Cystatin A, an inhibitor of cysteine proteases, poses an awkward chemical problem. The site considered here is largely made of loops rich in glycine, proline and other nonpolar residues, with few charges to pair with. A binder has to fit an uneven, greasy surface without stranding the backbone groups that would otherwise hydrogen-bond to water.

Target sequence: MIPGGLTDAKPATPEIQEMVNKFKTQLEEETNENYEEFEAVEYKTQVVAGINYYVKVRVGEDRYIHMKIFKPLPGQNQDLVLSGYQIDKSKNDELIGFQ

The starting binder has 80 residues, with two main helices joined by a loop.

Starting sequence: SAYDRMTPEEERRFLPRFERALIAYWEQLSRLAAYVINNFDRASGEEKRWGLEVLRLISDEMVEIVEYLQMVAEARRALQ

Backbone model:
């Protein structure tokens, strides 16, 4: 993998699911949709001054959202941040860095 | 990938830049790891668990950097 880029994709864990769940309501409000399915399927990480998580979340049949979530380093007393997202993704759309 | 299709001359220009980027990333990761380690004893509970996870992620990246540096060194020798 290119240095400073995203890792290879890893299967989502219960911890990753908990992370995306914290932003489900915010995302529903911003997209004006209620997601009956909201399953994290895989993720990539990027080490910065904290960790960026790029998470592929299944929200329906061949309907996916890519979420970017920033987690600060220990001791910085900051909350997770939903930095951005991309809707209308498909199953085979690769997680790629975005701003 | 674009790397797999490079000519030898393109490789000669690319590999030193790639090596410098790998070293710079290693140095950045080293500083982040030091930060986490320096704060570890003062952290408790959940902060310690998160600190350990950050160190694991950094360690995984550093292993990959070493593997890439080895491949770069071999590729550069092959181009001499």
């Amino acid at each position: 993998m290119i240095p400073g880029g995203l890792t290879d994709a890893k299967p989502a864990t219960p911890e990753i699911q908990e992370m995306v769940n914290k932003f489900k309501t915010q995302l529903e409000e911003e997209t004006n949709e209620n997601y009956e399915e909201f399953e994290a399927v895989e993720y990539k990480t990027q080490v910065v001054a904290g960790i960026n998580y790029y998470v592929k979340v299944r929200v329906g049949e061949d309907r996916y959202i890519h979420m970017k979530i920033f987690k600060p380093l220990p001791g910085q007393n900051q909350d997770l941040v939903l930095s951005g997202y991309q809707i209308d993704k498909s199953k085979n759309d690769e997680l790629i860095g975005f701003q | 990938s674009a790397y797999d299709r490079m000519t030898p001359e393109e490789e000669r220009r690319f590999l030193p830049r790639f090596e410098r980027a790998l070293i710079a990333y290693w140095e950045q990761l080293s500083r982040l790891a030091a930060y986490v380690i320096n704060n570890f004893d003062r952290a408790s509970g959940e902060e310690k668990r998160w600190g350990l996870e950050v160190l694991r992620l950094i360690s995984d990246e550093m292993v990959e950097i070493v593997e890439y540096l080895q491949m770069v060194a071999e590729a550069r020798r092959a181009l001499q």

The structures here are computed, and so is every effect on binding, which reflects a model's assessment of the interface rather than a measurement. Each candidate is compared with the baseline, the best design so far, and its substitutions carry forward only if it ranks higher.

## Candidate 1: E47M and V54K

What happens when the binder's second helix takes E47M and V54K?

Prediction: The candidate ranks lower, and the model cannot place it reliably. In the baseline, binder E47 hydrogen-bonds to the backbone of target G75, while V54 grazes target L73 and P74. Methionine cannot replace that bond, and lysine brings charge near nonpolar residues, so either could be responsible.

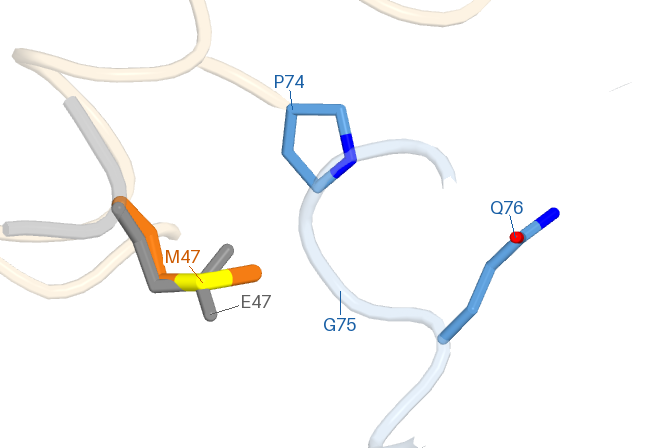
E47M overlaid on the earlier pose near target P74, G75 and Q76, with the old side chain gray, the new one orange and the target blue. Here and below, any dashes link polar atoms that lie close in one sampled model; the text goes by what most predictions agree on, which may be fewer bonds.

## Candidate 2: L32G

How does L32G, which removes a side chain from the first helix, fare?

Prediction: It ranks lower. Binder L32 only brushes target V47, V48, A49 and L73, yet without it no dependable complex emerges. Glycine may leave a cavity or loosen the helix.

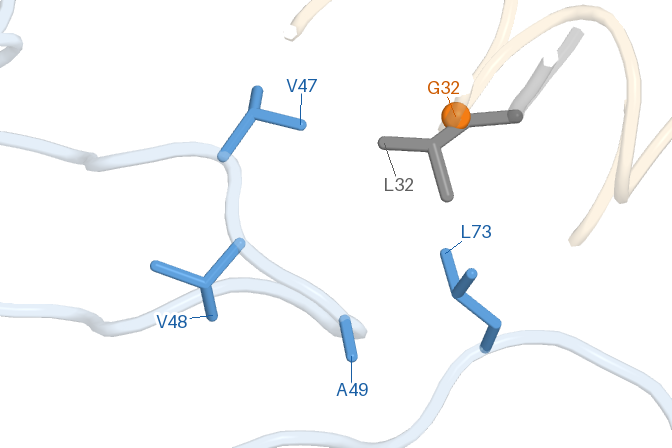
L32G beside target V47, V48, A49 and L73.

## Candidate 3: A43Y and Q70G

What comes of pairing A43Y in the binder's loop with Q70G in its second helix?

Prediction: This pair ranks far higher and becomes the baseline. Binder A43 has no consistent partner, whereas Y43 rests against target P74, as E47 now does too. Position 70 makes no steady contact before or after. Elsewhere, binder Y68 gains target I2, F18 loses target P3, and Y35 and Y68 give up hydrogen bonds to the target backbone.

Aromatic rings sit well against proline, making tyrosine the likelier contributor, though this comparison cannot separate the substitutions.

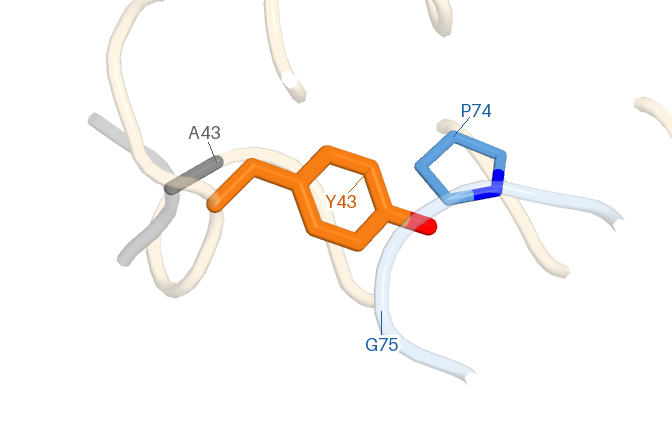
A43Y with target P74 and G75.

## Candidate 4: I65V

Does trimming one carbon from the second helix with I65V matter?

Prediction: The design ranks higher, so V65 joins the baseline. Binder I65 only skims target I2, but valine nestles against it. Binder Y25 also gains target I2, and binder I58 reaches target V47. The smaller side chain seems to let these surfaces settle together.

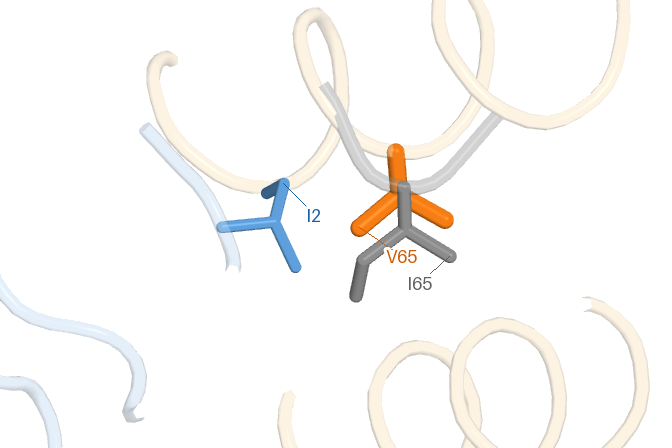
I65V next to target I2.

## Candidate 5: L32V and V36Y

What if L32V and V36Y redistribute bulk along the first helix?

Prediction: The result ranks far lower, with no trustworthy binding arrangement. Both original residues lightly touch target L73, and binder L32 also borders target V47 through A49. Valine may fall short where leucine fits, or tyrosine may crowd the target loop.

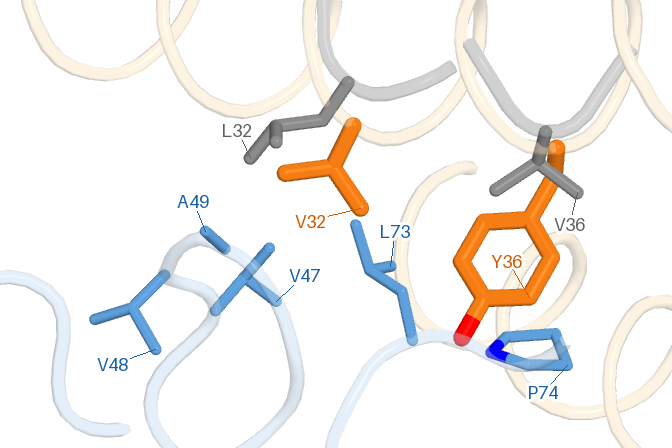
L32V and V36Y among target V47, V48, A49, L73 and P74.

## Candidate 6: Y43P

How does the binder's loop respond to Y43P?

Prediction: Proline ranks lower. Binder Y43 covers target P74 and G75, while P43 holds no steady contact. Binder Y35 regains its hydrogen bond to the backbone of target P74, apparently too little compensation. This supports a role for the aromatic ring, although proline could also distort the loop.

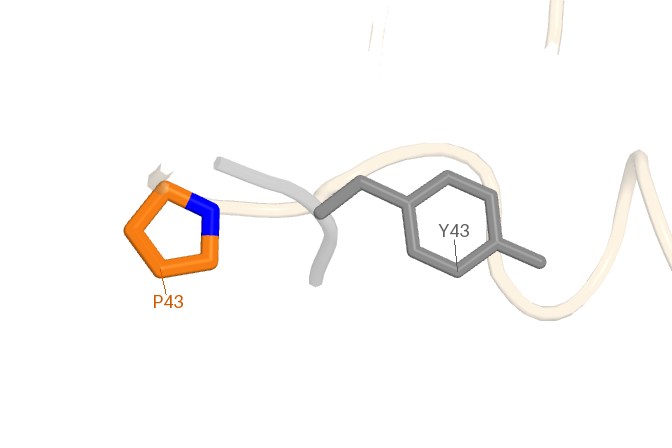
Y43P, with the old binder overlaid on the new pose.

## Candidate 7: L29R and E61K

What follows when L29R and E61K put a positive charge on each helix?

Prediction: The candidate ranks far lower. Binder R29 keeps leucine's contact with target V47 and adds a hydrogen bond to its backbone. K61 lies against target G5, which E61 only grazes, while binder Y25 loses target I2. The contacts alone hardly explain so large a drop, but partly burying charges may be costly.

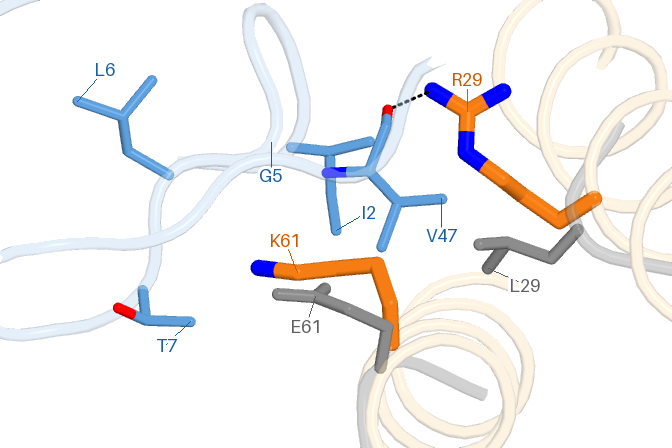
E61K and L29R with target I2, G5, L6, T7 and V47.

## Candidate 8: V65F

Where does V65F, an aromatic substitution in the second helix, rank?

Prediction: Lower than the baseline. Phenylalanine loses valine's contact with target I2 and finds no replacement. Binder Y25 and Y68 also leave I2, and I58 leaves target V47, while L22 and Y25 pick up target P3. The ring may push the target's N-terminus into a different fit.

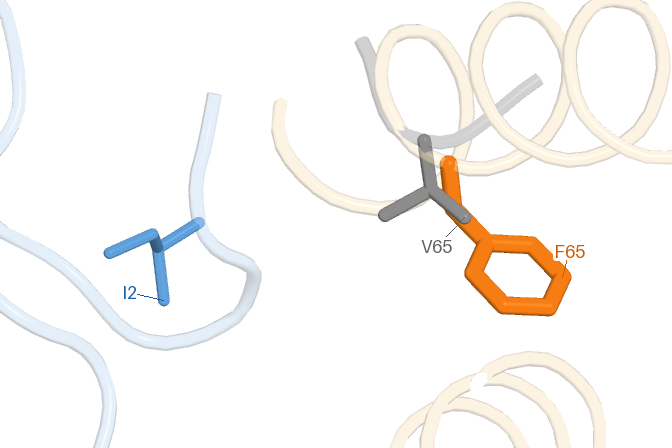
V65F beside target I2.

## Candidate 9: Y43V and V65L

What about Y43V in the loop together with V65L in the second helix?

Prediction: Together they rank lower. Binder V43 scarcely reaches target P74 and G75, which tyrosine covers. L65 meets target P3 instead of I2, and binder Y25 shifts from target I2 to P3 and G4. The cost could come from either end of the interface.

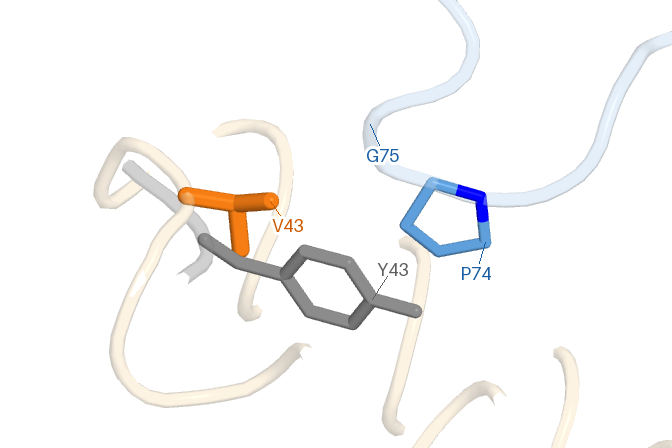
Y43V near target P74 and G75.

## Candidate 10: Y35Q and W50V

What is the effect of replacing an aromatic residue on each helix, with Y35Q and W50V?

Prediction: This design ranks far lower, and its placement is uncertain. In the baseline, binder Y35 leans on target L73, while W50 spans target I51, Y53, K71 and P74 and hydrogen-bonds to the backbone of P72. Valine offers neither tryptophan's broad face nor its ring NH. That is probably the larger loss, though Y35Q may contribute.

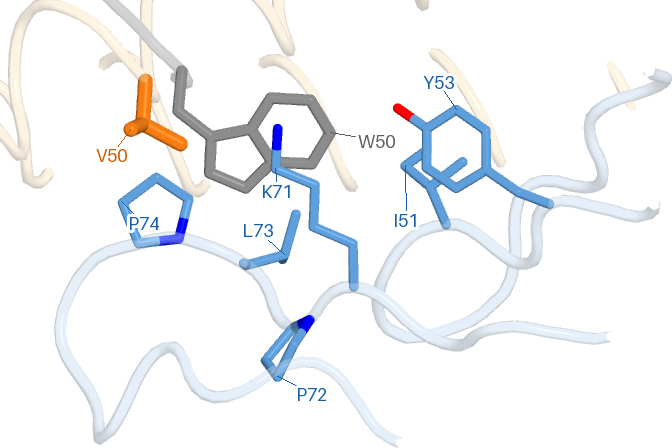
W50V with target I51, Y53, K71, P72, L73 and P74.

## Candidate 11: L22N

Does the polar substitution L22N in the first helix change the ranking?

Prediction: It stays about level. Binder L22 contacts target I2, whereas N22 contacts P3. Binder Y25 moves to target P3 and G4, Y68 loses target I2, and I58 loses target V47. A similar rearrangement accompanies V65F, so that shift alone is a poor guide to rank.

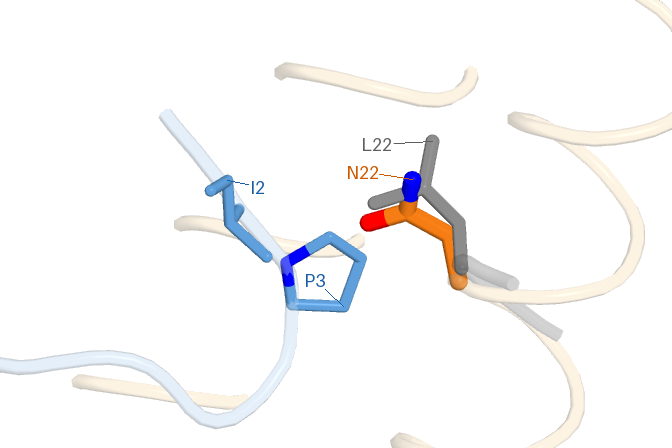
L22N beside target I2 and P3.

## Candidate 12: Y25L and E61Q

How do Y25L in the first helix and E61Q in the second perform together?

Prediction: They rank far lower. Binder position 25 trades target I2 for G5. Q61 hydrogen-bonds to the backbone of target G5 and presses on T7, both only lightly touched by E61. Losing tyrosine's broad ring may outweigh those additions.

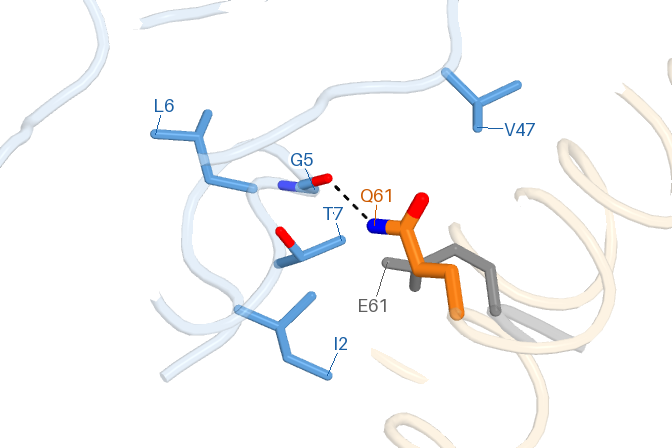
E61Q among target I2, G5, L6, T7 and V47.

## Candidate 13: Y35F and V65W

What happens with Y35F in the first helix and V65W in the second?

Prediction: The ranking is essentially unchanged. Binder F35 keeps target L73 and adds Q76, suggesting that the hydroxyl is dispensable. W65 loses target I2, while binder F18, L22 and Y25 gather on target P3. Gains may offset losses, and bulk at position 65 evidently does not always lower the rank.

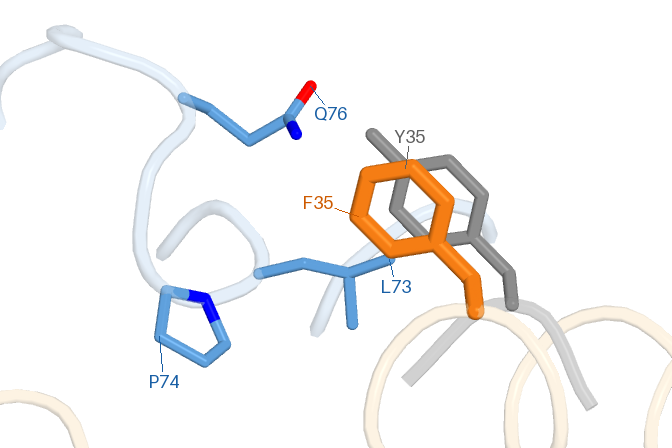
Y35F with target L73, P74 and Q76.

## Candidate 14: E61Q and Y68V

What if E61Q is paired with Y68V, also in the second helix?

Prediction: This candidate ranks about the same. Binder Q61, like glutamate, skims target I2, G5 and T7, and V68 preserves tyrosine's contact with target I2. Since E61Q is tolerated here, Y25L is the likelier cause of the drop in candidate 12.

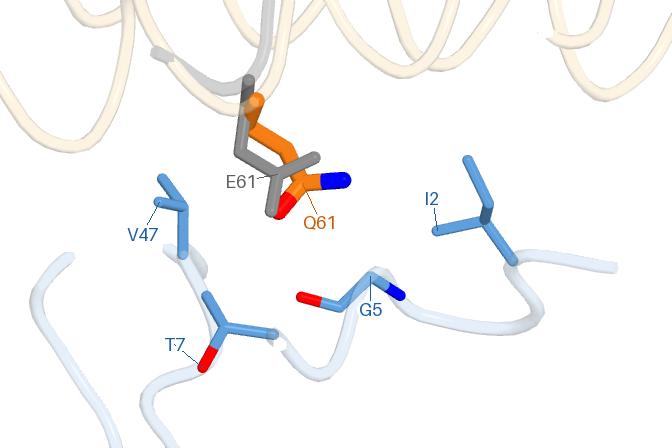
E61Q near target I2, G5, T7 and V47.

## Candidate 15: E64K and E67R

How does reversing two charges on the second helix, with E64K and E67R, play out?

Prediction: The pair ranks higher and is carried forward. Binder E64 hydrogen-bonds to the backbone of target M1 and touches I2, whereas K64 lies against M1. Position 67 has no steady partner in either form. Binder F18, A21 and L22 gain target P3, as Y25 and Y68 release target I2 and I58 releases target V47.

Lysine's long hydrocarbon stem may suit methionine, but altered charge along the helix could also matter, and neither substitution is tested alone.

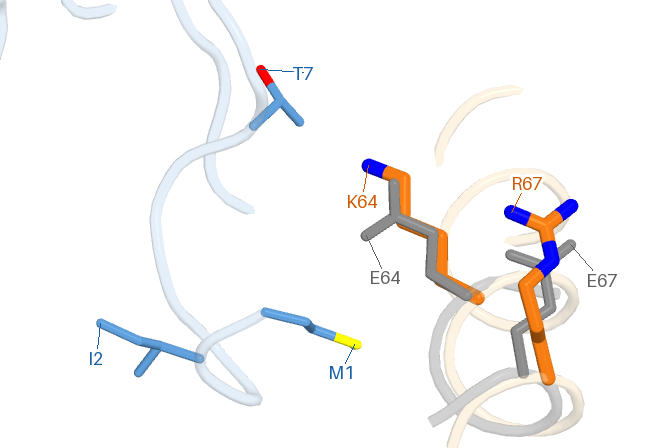
E64K and E67R with target M1, I2 and T7.

## Candidate 16: Y68S

What does shrinking a second-helix side chain with Y68S do?

Prediction: The design roughly ties with the baseline. Serine retains contact with target M1 but loses tyrosine's hydrogen bond to its backbone. Binder V65 now touches M1 too, perhaps compensating.

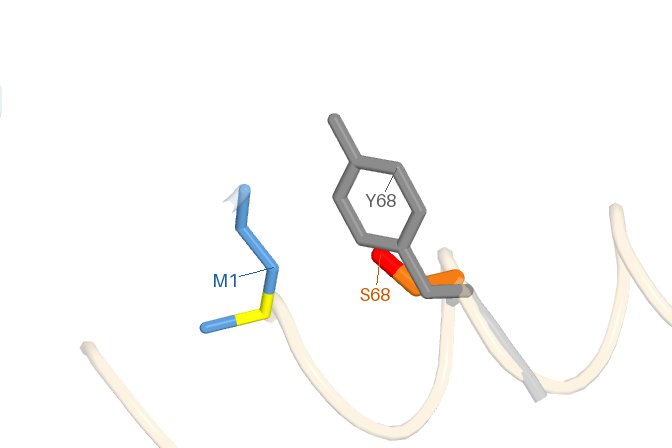
Y68S next to target M1.

## Candidate 17: Y43R and E47H

Where do Y43R in the loop and E47H in the second helix leave the design?

Prediction: It ranks far lower. Binder R43 loses tyrosine's hold on target P74 and G75. H47 meets target Q78, giving up glutamate's contact with P74 and hydrogen bond to G75. Although binder V36 gains target P74, disrupting neighboring supports for the same target loop probably costs more.

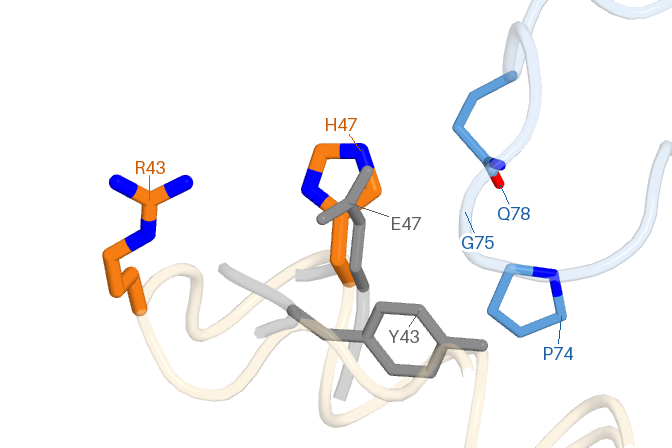
E47H and Y43R near target P74, G75 and Q78.

## Candidate 18: L29V and Y43S

How do smaller side chains fare, with L29V in the first helix and Y43S in the loop?

Prediction: The combination ranks lower. Binder V29 only grazes target V47, and S43 only grazes target P74, where their predecessors fit closely. Binder Y35 and E61 gain hydrogen bonds to the target backbone, but some contacts with target M1 and P3 disappear. Both replacements may simply lack reach.

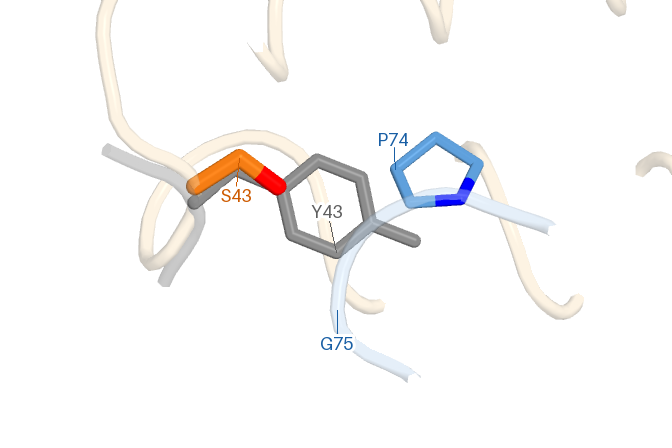
Y43S beside target P74 and G75.

## Candidate 19: F18M and E47L

What results from F18M in the first helix and E47L in the second?

Prediction: The candidate ranks lower. Binder M18 keeps phenylalanine's contact with target P3. L47 touches target P74 and Q78 but cannot make glutamate's hydrogen bond to G75, a plausible source of the decline. Binder Y43 also loses target G75, and Y25 and K64 lose target M1, so the cause may be shared.

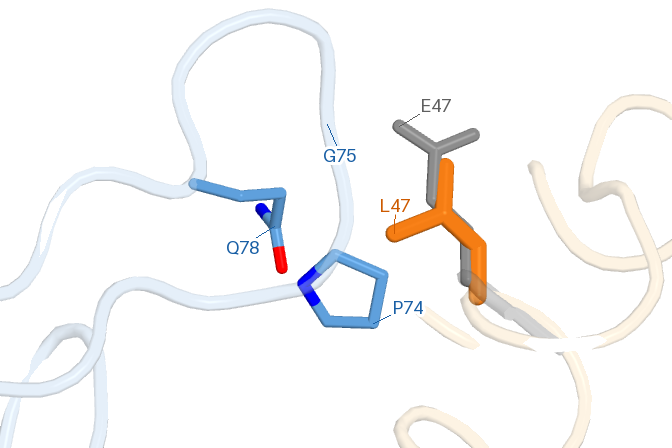
E47L with target P74, G75 and Q78.

## What this target wants

The best design overall is candidate 15, which carries A43Y, E64K, I65V, E67R and Q70G. It ranks far higher than the start, and its interface is predicted with confidence.

Final sequence: SAYDRMTPEEERRFLPRFERALIAYWEQLSRLAAYVINNFDRYSGEEKRWGLEVLRLISDEMVKVVRYLGMVAEARRALQ

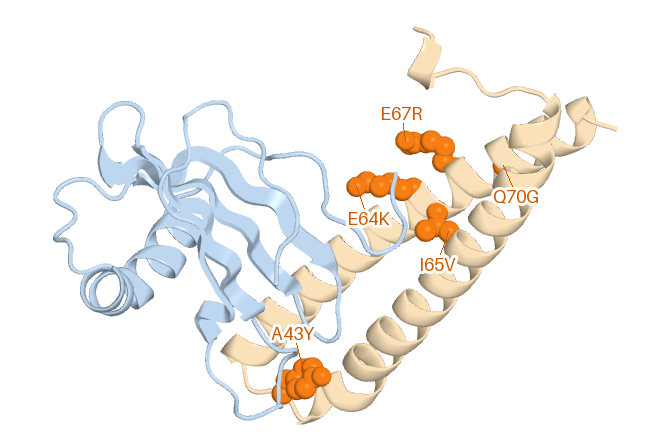
The whole final complex, with the target pale blue, the binder pale orange and side chains that differ from the start as orange spheres.

Around the target's P72 to G75 loop, the predictions favor aromatic surfaces and hydrogen bonds to the backbone. Binder Y43 covers target P74 and G75, E47 bonds to G75, and W50 bridges the loop and the neighboring strands. Either tyrosine or phenylalanine at binder position 35 appears to suit target L73. Near target V47 and I51, the modelled interface uses leucines at binder positions 29, 32 and 57, though 57 is untested.

At the target's N-terminus, the favored arrangement has binder Y25 across target M1, P3 and G4, with binder F18, A21 and L22 around P3. Valine is preferred to isoleucine or phenylalanine at binder position 65, and K64 and R67 are favored as a pair. Positions 22 and 68 tolerate some polar replacements.

The predictions argue against replacing binder Y43 or shortening L32. Evidence from paired substitutions also discourages shrinking Y25, L29 or W50, giving up the hydrogen bond from E47, or placing positive charges at both 29 and 61.